The target is an HTH arsR-type domain-containing protein from Bacteroidota, possibly a single domain of it. Its site is largely helical, with hydrophobic side chains bordered by charged residues and loops.

Target sequence: MSEELVNQNELEKAAFVLKTIAHPTRLAIIDYLGKVGRKSVSEISADLKLEQSLTSHHLSTMKLKGVLGSAREGKNMYYFLKLLEVTQILSCIDNCKLTFSIND

Starting design, a 74-residue minibinder: SSASARQIRRLRRLRKKLQRALRKLAKALRRFNRRRRKDPKKPSKEDIKELSDAMSEVSDLLDEFQAEVKKAEG

Structure prediction before any mutation:
């Protein structure tokens, strides 16, 4: 059992994050926030040319799922990428690829 | 181990599929990052969809793999 798995807990975390971000619009938002840091819903929707209600939906979902964080400043909610969690998942994917490829 | 021989064969098959899907995802991710650096107005809608599809494939296989592990534990 354990020889065929690297880590079941890490695989569960990877599946959860990948399922959350495996949407073209969400990936565009994640790529944007990775470049610019933190932005409000209106700034994100304007810069990416997305409808604001759609943008707000994706942002709130990704926040609930732990991919994004948010901070309120005045009347605005600002969103940002939780780099630690995303980096950990991406590093896990790279490690799994390296581990599995050794079998050659 | 309490897992049957049938369950172990299924896990190994899923692991092989997962390894191929992870290689596709890593390749798509490297391509996406490379094109983004060369031209900030890229990646295209096609590049984003390719990455999204690769991520979905890995996610689906991970879910299937986890379901099979839970059967073996269970």
């Amino acid at each position: 059992m354990s020889e065929e798995l690297v880590n079941q807990n890490e695989l569960e975390k990877a599946a959860f994050v990948l399922k959350t971000i495996a949407h073209p619009t969400r990936l565009a938002i994640i790529d944007y926030l990775g470049k610019v840091g933190r932005k409000s819903v209106s700034e994100i929707s304007a810069d990416l040319k997305l409808e604001q209600s759609l943008t707000s939906h994706h942002l709130s979902t990704m926040k609930l799922k732990g991919v994004l964080g948010s901070a309120r400043e005045g009347k605005n909610m600002y969103y940002f990428l939780k780099l630690l969690e995303v980096t950990q998942i991406l590093s896990c994917i790279d490690n799994c690829k390296l581990t599995f490829s050794i079998n050659d | 181990s309490s897992a049957s021989a049938r369950q172990i064969r299924r896990l190994r098959r899923l692991r092989k599929k997962l390894q191929r899907a992870l290689r596709k995802l890593a390749k798509a991710l490297r391509r996406f990052n490379r094109r983004r650096r060369k031209d900030p107005k890229k990646p295209s809608k096609e590049d984003i969809k390719e990455l999204s599809d690769a991520m979905s494939e890995v996610s689906d296989l991970l879910d299937e793999f986890q379901a099979e592990v839970k059967k073996a534990e269970g």

At the start, the binder's helix 2 lies along target residues including Leu11, Leu18, Ala22 and Pro24, while its helix 1 meets target Asp31, Ile93 and Phe100. Every structure and binding outcome here is computed rather than measured. Each round makes substitutions in the template, the best binder so far, and is judged against it.

## Round 1

Problem: True or false: with R36Q, P40G and F65Y, the binder is no longer predicted to bind as well as the template.

Solution: True, it is predicted to bind less well. In the template, loop residue Arg36 forms a salt bridge with target Asp31, Pro40 grazes target Lys35, and Phe65 in helix 2 rests on target Leu11. The variant cannot be placed reliably, so the contacts do not reveal which substitution matters.

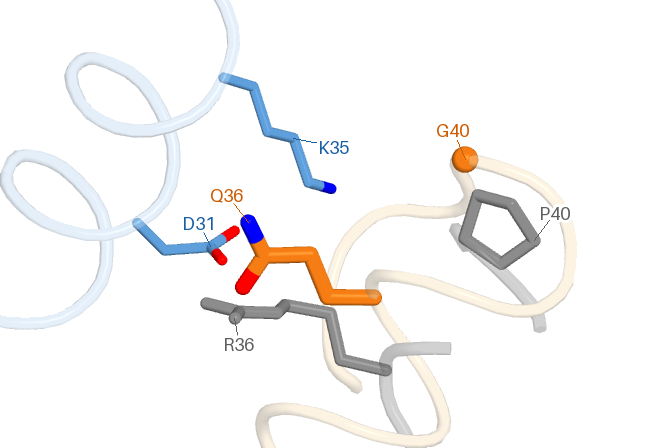
R36Q and P40G near target Asp31 and Lys35, with old side chains gray, new ones orange and target residues blue. Throughout, dashed lines are the polar contacts of just the one model drawn; the text goes by what most predictions agree on, which may be fewer bonds.

## Round 2

Problem: Do R15K and M55R compromise predicted binding relative to the template?

Solution: Yes, they compromise it. Binder Arg15 in helix 1 lies against target Phe100, and Met55 in helix 2 nestles among target Leu18, Ile21, Ala22 and Leu27. A charge in that hydrophobic patch is the likelier culprit, though the variant has no dependable modelled arrangement to confirm it.

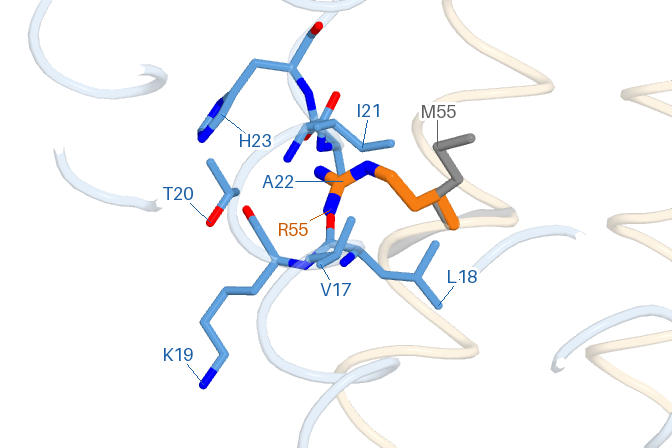
M55R overlaid beside target Leu18, Ile21 and Ala22.

## Round 3

Problem: What's the binding verdict on I8V, F32L and L62V?

Solution: Unfavorable: weaker predicted binding. In binder helix 1, Ile8 makes no lasting contact and Phe32 leans on target Asp31. Leu62 in helix 2 covers target Leu11, Ala14 and Ala15. Shrinking both contacting side chains may leave gaps, but the variant's placement is uncertain.

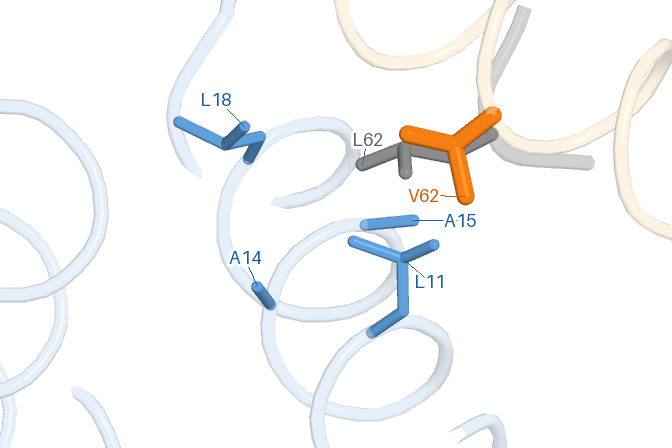
L62V beside target Leu11, Ala14, Ala15 and Leu18.

## Round 4

Problem: True or false: R23V, L51F and L62K leave predicted binding below the template's.

Solution: True, it falls below. Binder Arg23 in helix 1 has no regular partner, while Leu51 in helix 2 meets target Leu27. Lys62 brings a charge where leucine faces nonpolar target Leu11, Ala14 and Ala15. That is a plausible cost, although the new contacts cannot be resolved.

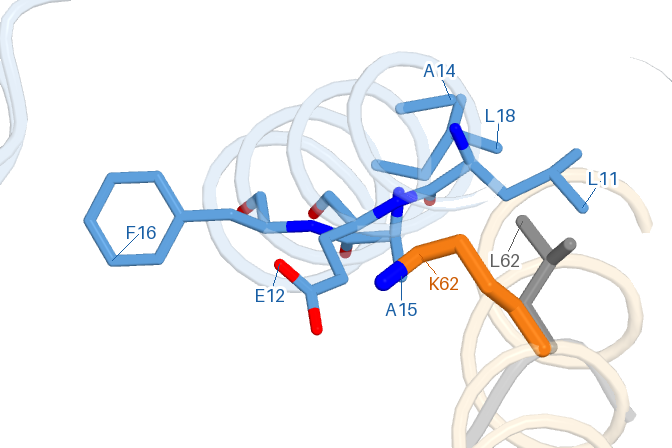
L62K overlaid beside target Leu11, Ala14 and Ala15.

## Round 5

Problem: Do S52A, L62I and K70R compromise predicted binding?

Solution: No, they bring a large improvement, and this variant becomes the template. All three lie in helix 2. Binder Ala52 gives up serine's hydrogen bonds to the backbone of target Ala22 and His23, fitting against both while keeping target Pro24. Binder Ile62 retains target Leu11 and Ala15 but leaves Ala14. Binder Arg70 forms a salt bridge with target Glu12, where lysine has no steady partner, and binder Gln66 gains a hydrogen bond to the backbone of target Gln8. Snug packing and charge pairing may both help, but their shares cannot be separated.

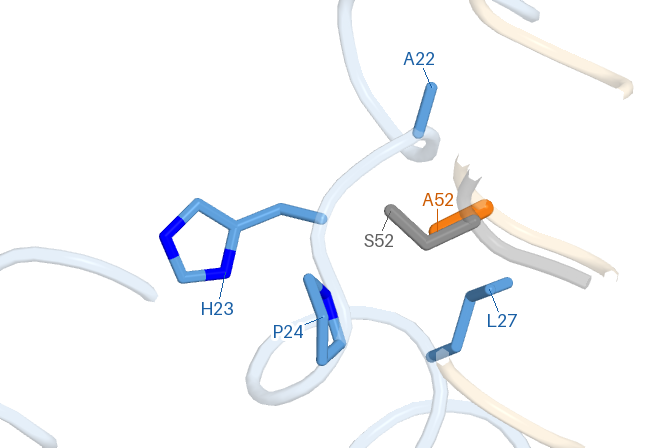
S52A beside target Ala22, His23, Pro24 and Leu27.

## Round 6

Problem: What's the binding verdict on L51V, A52F and I62Y?

Solution: Unfavorable: far weaker predicted binding. In the template's helix 2, Leu51 meets target Leu27, Ala52 sits against target Ala22 through Pro24, and Ile62 covers target Leu11 and Ala15. No trustworthy complex emerges for the variant. The aromatic rings may be too bulky for these spots, and valine too short for its own.

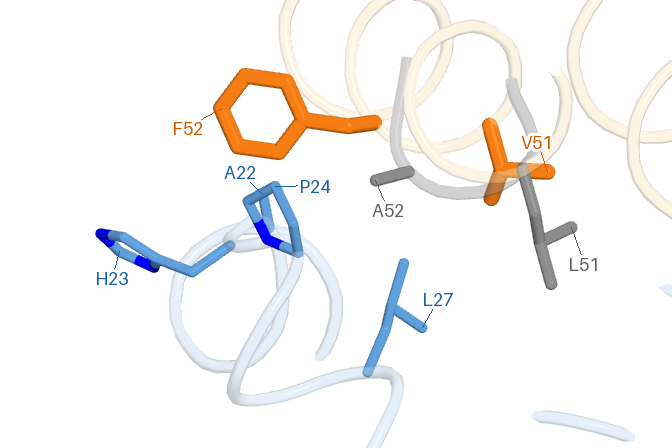
A52F and L51V beside target Ala22, His23, Pro24 and Leu27.

## Round 7

Problem: True or false: with L11V, R12K and R30H, the binder is expected to bind less well than the template.

Solution: False; it is expected to bind about as well, and the template stays. In helix 1, binder Leu11 and Arg12 rest on target Ile102, while Arg30 makes a salt bridge and a backbone hydrogen bond with target Asp94. Their replacements only brush the target. Binder Leu29 gains contact with target Asp94, and binder Arg36 nears the like charge of target Lys35. The lost contacts seem dispensable or compensated.

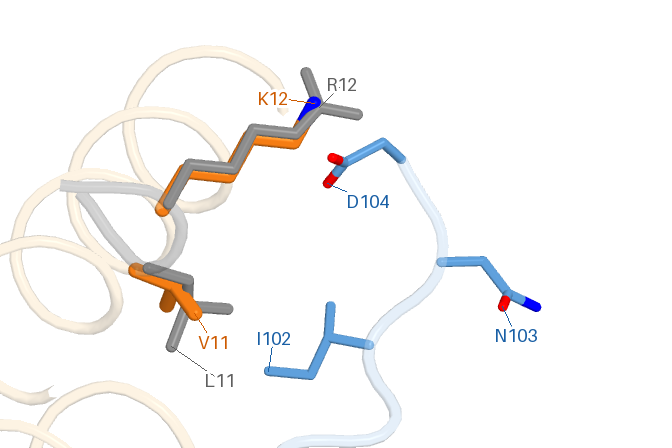
L11V and R12K near target Ile102, Asn103 and Asp104.

## Round 8

Problem: Do L22H and L29E compromise modelled binding?

Solution: Yes, they weaken it. In helix 1, binder His22 trades leucine's contact with target Leu98 for one with Ile93 and a hydrogen bond to the backbone of target Leu90. Binder Glu29 loses leucine's hold on Leu90. Binder Arg15, Leu25 and Arg30 also shed contacts, although Ile48 picks up target Ala28. Polar side chains probably suit this oily surface poorly.

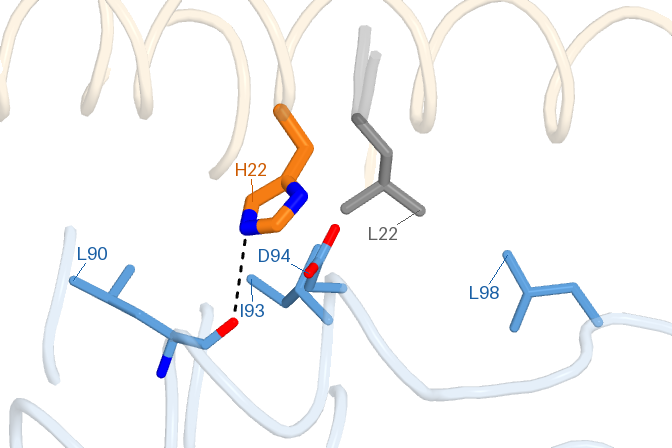
L22H beside target Leu90, Ile93, Asp94 and Leu98.

## Round 9

Problem: What's the binding verdict on L25Y, L51F and F65I?

Solution: Unfavorable: much weaker computed binding. The template's Leu25 in helix 1 spans target Leu18 and Ile93. In helix 2, its Leu51 meets target Leu27 and its Phe65 meets target Phe100 and Ile102. The variant finds no convincing placement. New rings may crowd the interface, while Ile65 may lack phenylalanine's reach.

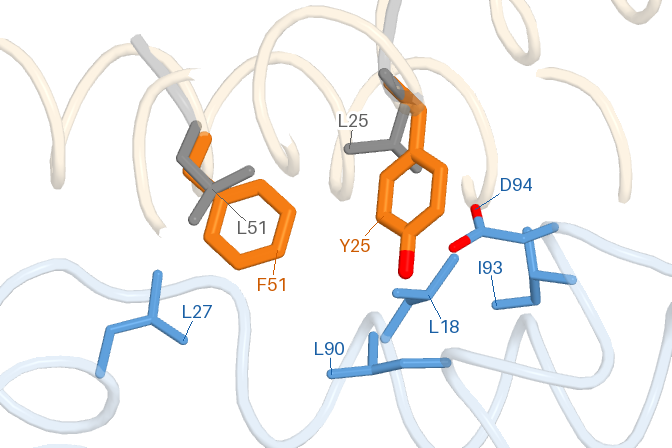
L25Y and L51F near target Leu18, Leu27, Leu90 and Ile93.

## Round 10

Problem: True or false: with I48A and S59A, the binder is no longer predicted to bind as well as the template.

Solution: False; it is predicted to bind better, and both helix 2 substitutions are carried forward. Binder Ala48 keeps target Pro24 but releases Leu27. Binder Ala59 replaces serine's hydrogen bond to the backbone of target Ala15 with nonpolar contact, and still touches target Lys19. Binder Leu22 gains target Ile93, while binder Arg15, Leu25 and Leu29 lose contacts. Small, helix-favoring alanines may let helix 2 settle more comfortably.

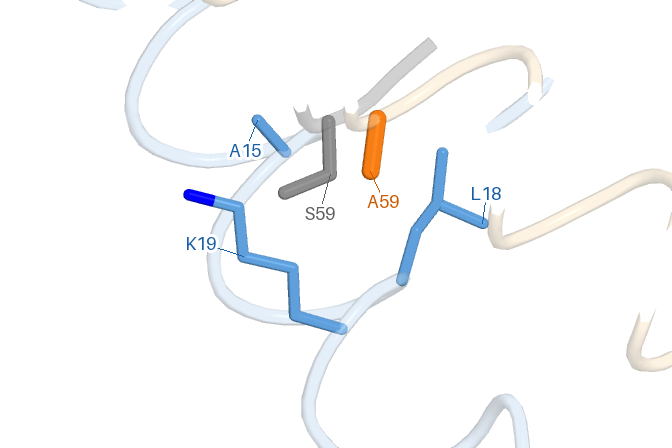
S59A beside target Ala15, Leu18 and Lys19.

## Round 11

Problem: Do L11E, F65L and Q66R compromise predicted binding?

Solution: Yes, they compromise it. Binder Glu11 in helix 1 loses leucine's contact with target Ile102, and Leu65 in helix 2 loses phenylalanine's with target Phe100. Binder Arg66 exchanges glutamine's hydrogen bonds to target Gln8 for packing against target Leu11 and Glu12, with a salt bridge to the latter. Binder Val69 gains target Gln8. The lost hydrophobic contacts may outweigh these gains.

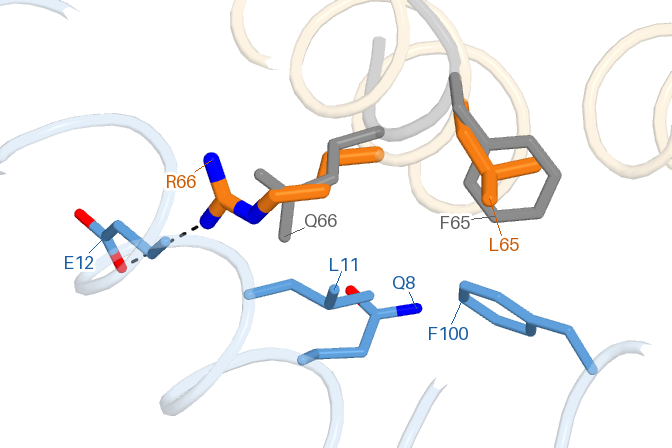
Q66R and F65L near target Gln8, Leu11, Glu12 and Phe100.

## Round 12

Problem: What's the binding verdict on F32A and M55Q?

Solution: Unfavorable: far weaker predicted binding. Binder Ala32 lacks the ring that leans on target Asp31, and Gln55 puts a polar amide where methionine fits among target Leu18, Ile21, Ala22 and Leu27. The new contacts are uncertain. As in round 2, the patch appears to prefer a nonpolar occupant, though neither round changes Met55 alone.

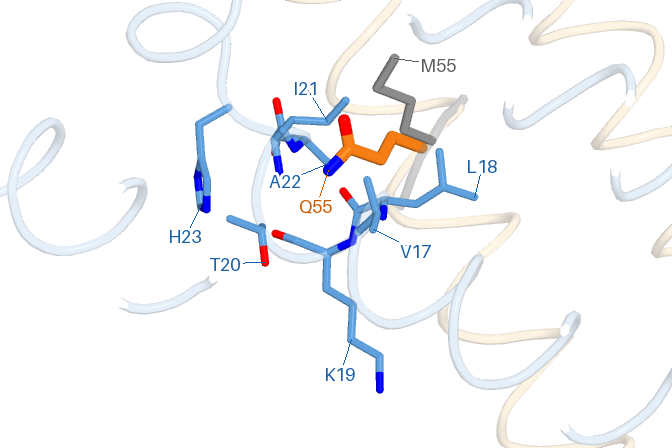
M55Q overlaid beside target Leu18, Ile21 and Ala22.

## Round 13

Problem: True or false: L25I, A48V and K49G leave predicted binding below the template's.

Solution: True, and far below. Binder residue 25 shifts from grazing target Leu18 to grazing Ile93. Binder Val48 adds target Leu27 to alanine's contact with Pro24, and Gly49 loses lysine's faint touch on that proline. These small changes do not explain the drop. Glycine and beta-branched residues may destabilize the binder's helices.

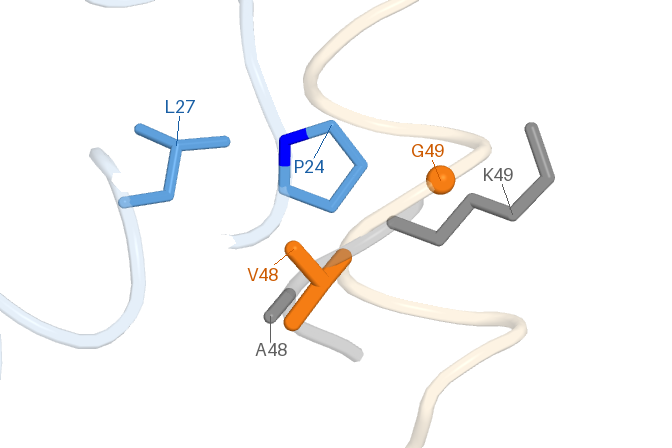
A48V and K49G beside target Pro24 and Leu27.

## Round 14

Problem: Do L22M, P40G and Q66L compromise modelled binding?

Solution: No, they improve it, and all three join the template. Binder Met22 keeps leucine's contacts with target Ile93 and Leu98, and loop position 40 has no steady partner before or after. Binder Leu66 replaces hydrogen bonds to target Gln8 with packing across target Gln8, Leu11 and Glu12, while binder Glu73 now hydrogen-bonds to Gln8. The broader nonpolar cover is a plausible, though not isolated, cause.

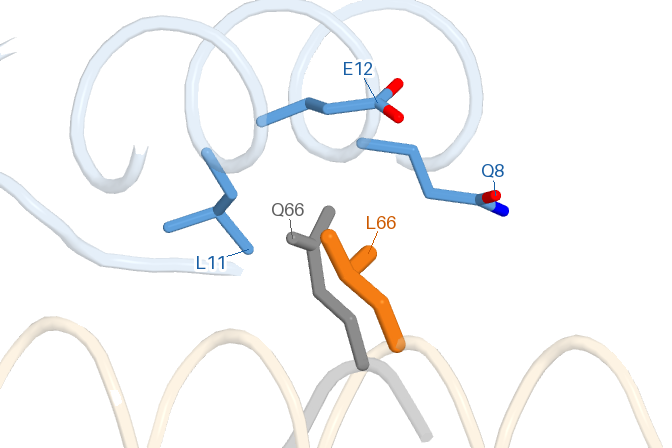
Q66L beside target Gln8, Leu11 and Glu12.

## Round 15

Problem: What's the binding verdict on R36Q and K49E?

Solution: Indifferent: no real change in predicted binding, so neither is kept. The template's Arg36 has no lasting contact, whereas Gln36 hydrogen-bonds to target Asp31 and touches target Lys35. Binder Glu49 rests on target Pro24, which lysine only skims. Such polar side chains may gain little by exchanging water for the target.

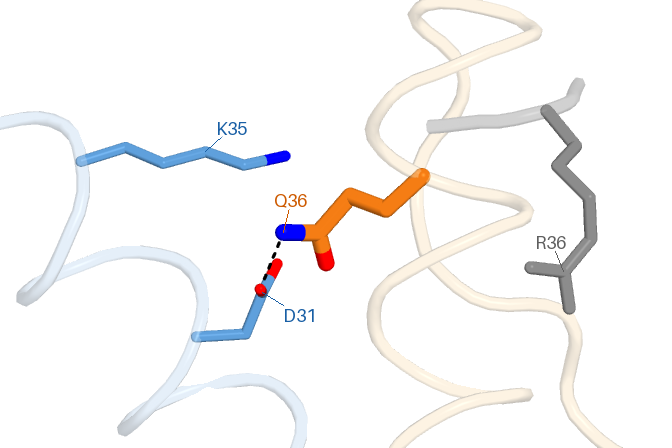
R36Q overlaid beside target Asp31 and Lys35.

## Round 16

Problem: True or false: with Q19L, R36Q and F65Y, the binder is expected to bind less well than the template.

Solution: False; it is expected to bind about as well, and the template stands. Binder Leu19 in helix 1 reaches target Phe100, unlike glutamine, and Gln36 again engages target Asp31 and Lys35. Binder Tyr65 keeps target Phe100, swaps target Ile102 for Leu11 and hydrogen-bonds to the backbone of target Ser101. Binder Arg15 gains target Ile102, while Met22 loses target Ile93. Since R36Q and F65Y are tolerated here and P40G is already present, the loss in round 1 seems to depend on context.

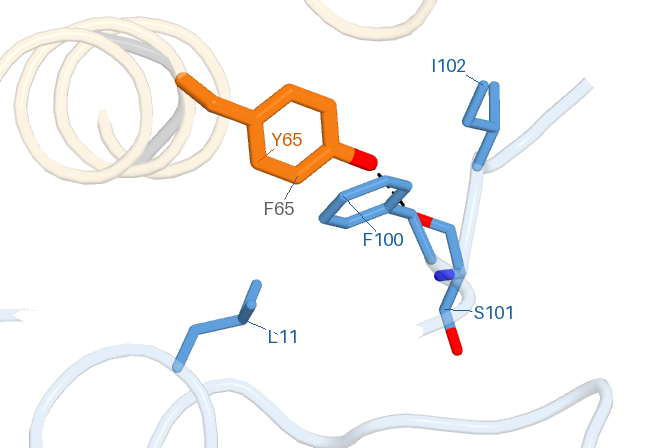
F65Y beside target Leu11, Phe100, Ser101 and Ile102.

## Round 17

Problem: Do L25V, K49W and A59L compromise predicted binding?

Solution: Yes, severely. Binder Val25 and Trp49 replace glancing contacts with packing on target Ile93 and Pro24 respectively, and Leu59 keeps alanine's partners, target Ala15 and Lys19. Binder Arg15 and Met22 also gain contacts. However, binder Asp63 loses its salt bridge with target Lys19, and Glu73 its hydrogen bond to target Gln8. The bulkier side chains may wedge helix 2 out of position.

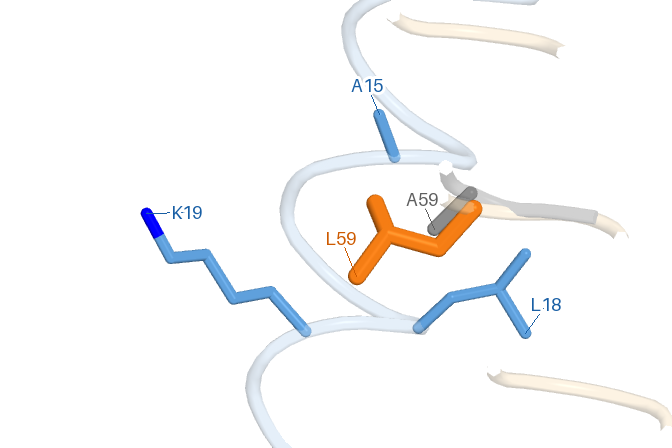
A59L beside target Ala15, Leu18 and Lys19.

## What the target wants

The best design is the template from round 14, predicted to bind far better than the start, with a confidently modelled interface. It carries L22M, P40G, I48A, S52A, S59A, L62I, Q66L and K70R.

Final sequence: SSASARQIRRLRRLRKKLQRAMRKLAKALRRFNRRRRKDGKKPSKEDAKELADAMSEVADLIDEFLAEVRKAEG

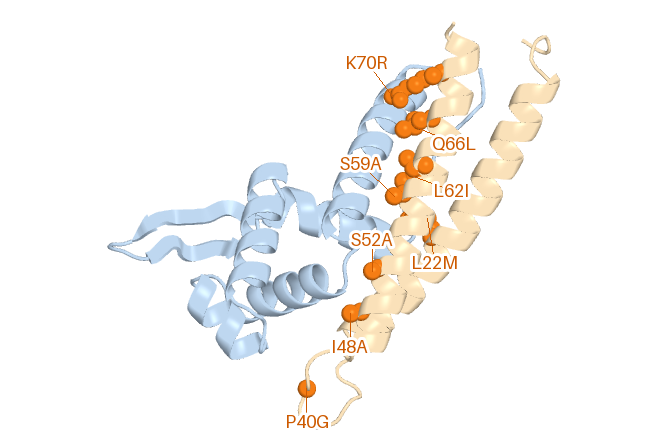
The whole final complex, with the target pale blue, the binder pale orange and side chains that differ from the start as orange spheres.

Because substitutions always come in groups, each position's preference is an inference. The predictions favor a nonpolar face on binder helix 2, centered on Met55 and flanked by Leu51 and Val58, covering target Leu18, Ile21, Ala22 and Leu27. They favor alanine at binder positions 48, 52 and 59, facing target Ala22 through Pro24, Ala15 and Lys19. Further along, they favor aliphatic Ile62 and Leu66 over target Leu11, and an aromatic ring at 65 against target Phe100. On binder helix 1, hydrophobic residues at 22 and 29 suit target Leu90, Ile93 and Leu98. At the edge, binder Asp63, Arg70 and Glu73 pair with target Lys19, Glu12 and Gln8 respectively.

The predictions disfavor designs with polar or charged residues at binder positions 22, 29, 55 or 62, bulky ones at 52 or 59, rings at 25, 51 or 62, aliphatic replacements at 65, or glycine at helical position 49. Extra contacts around binder positions 19 and 36 bring no clear predicted gain.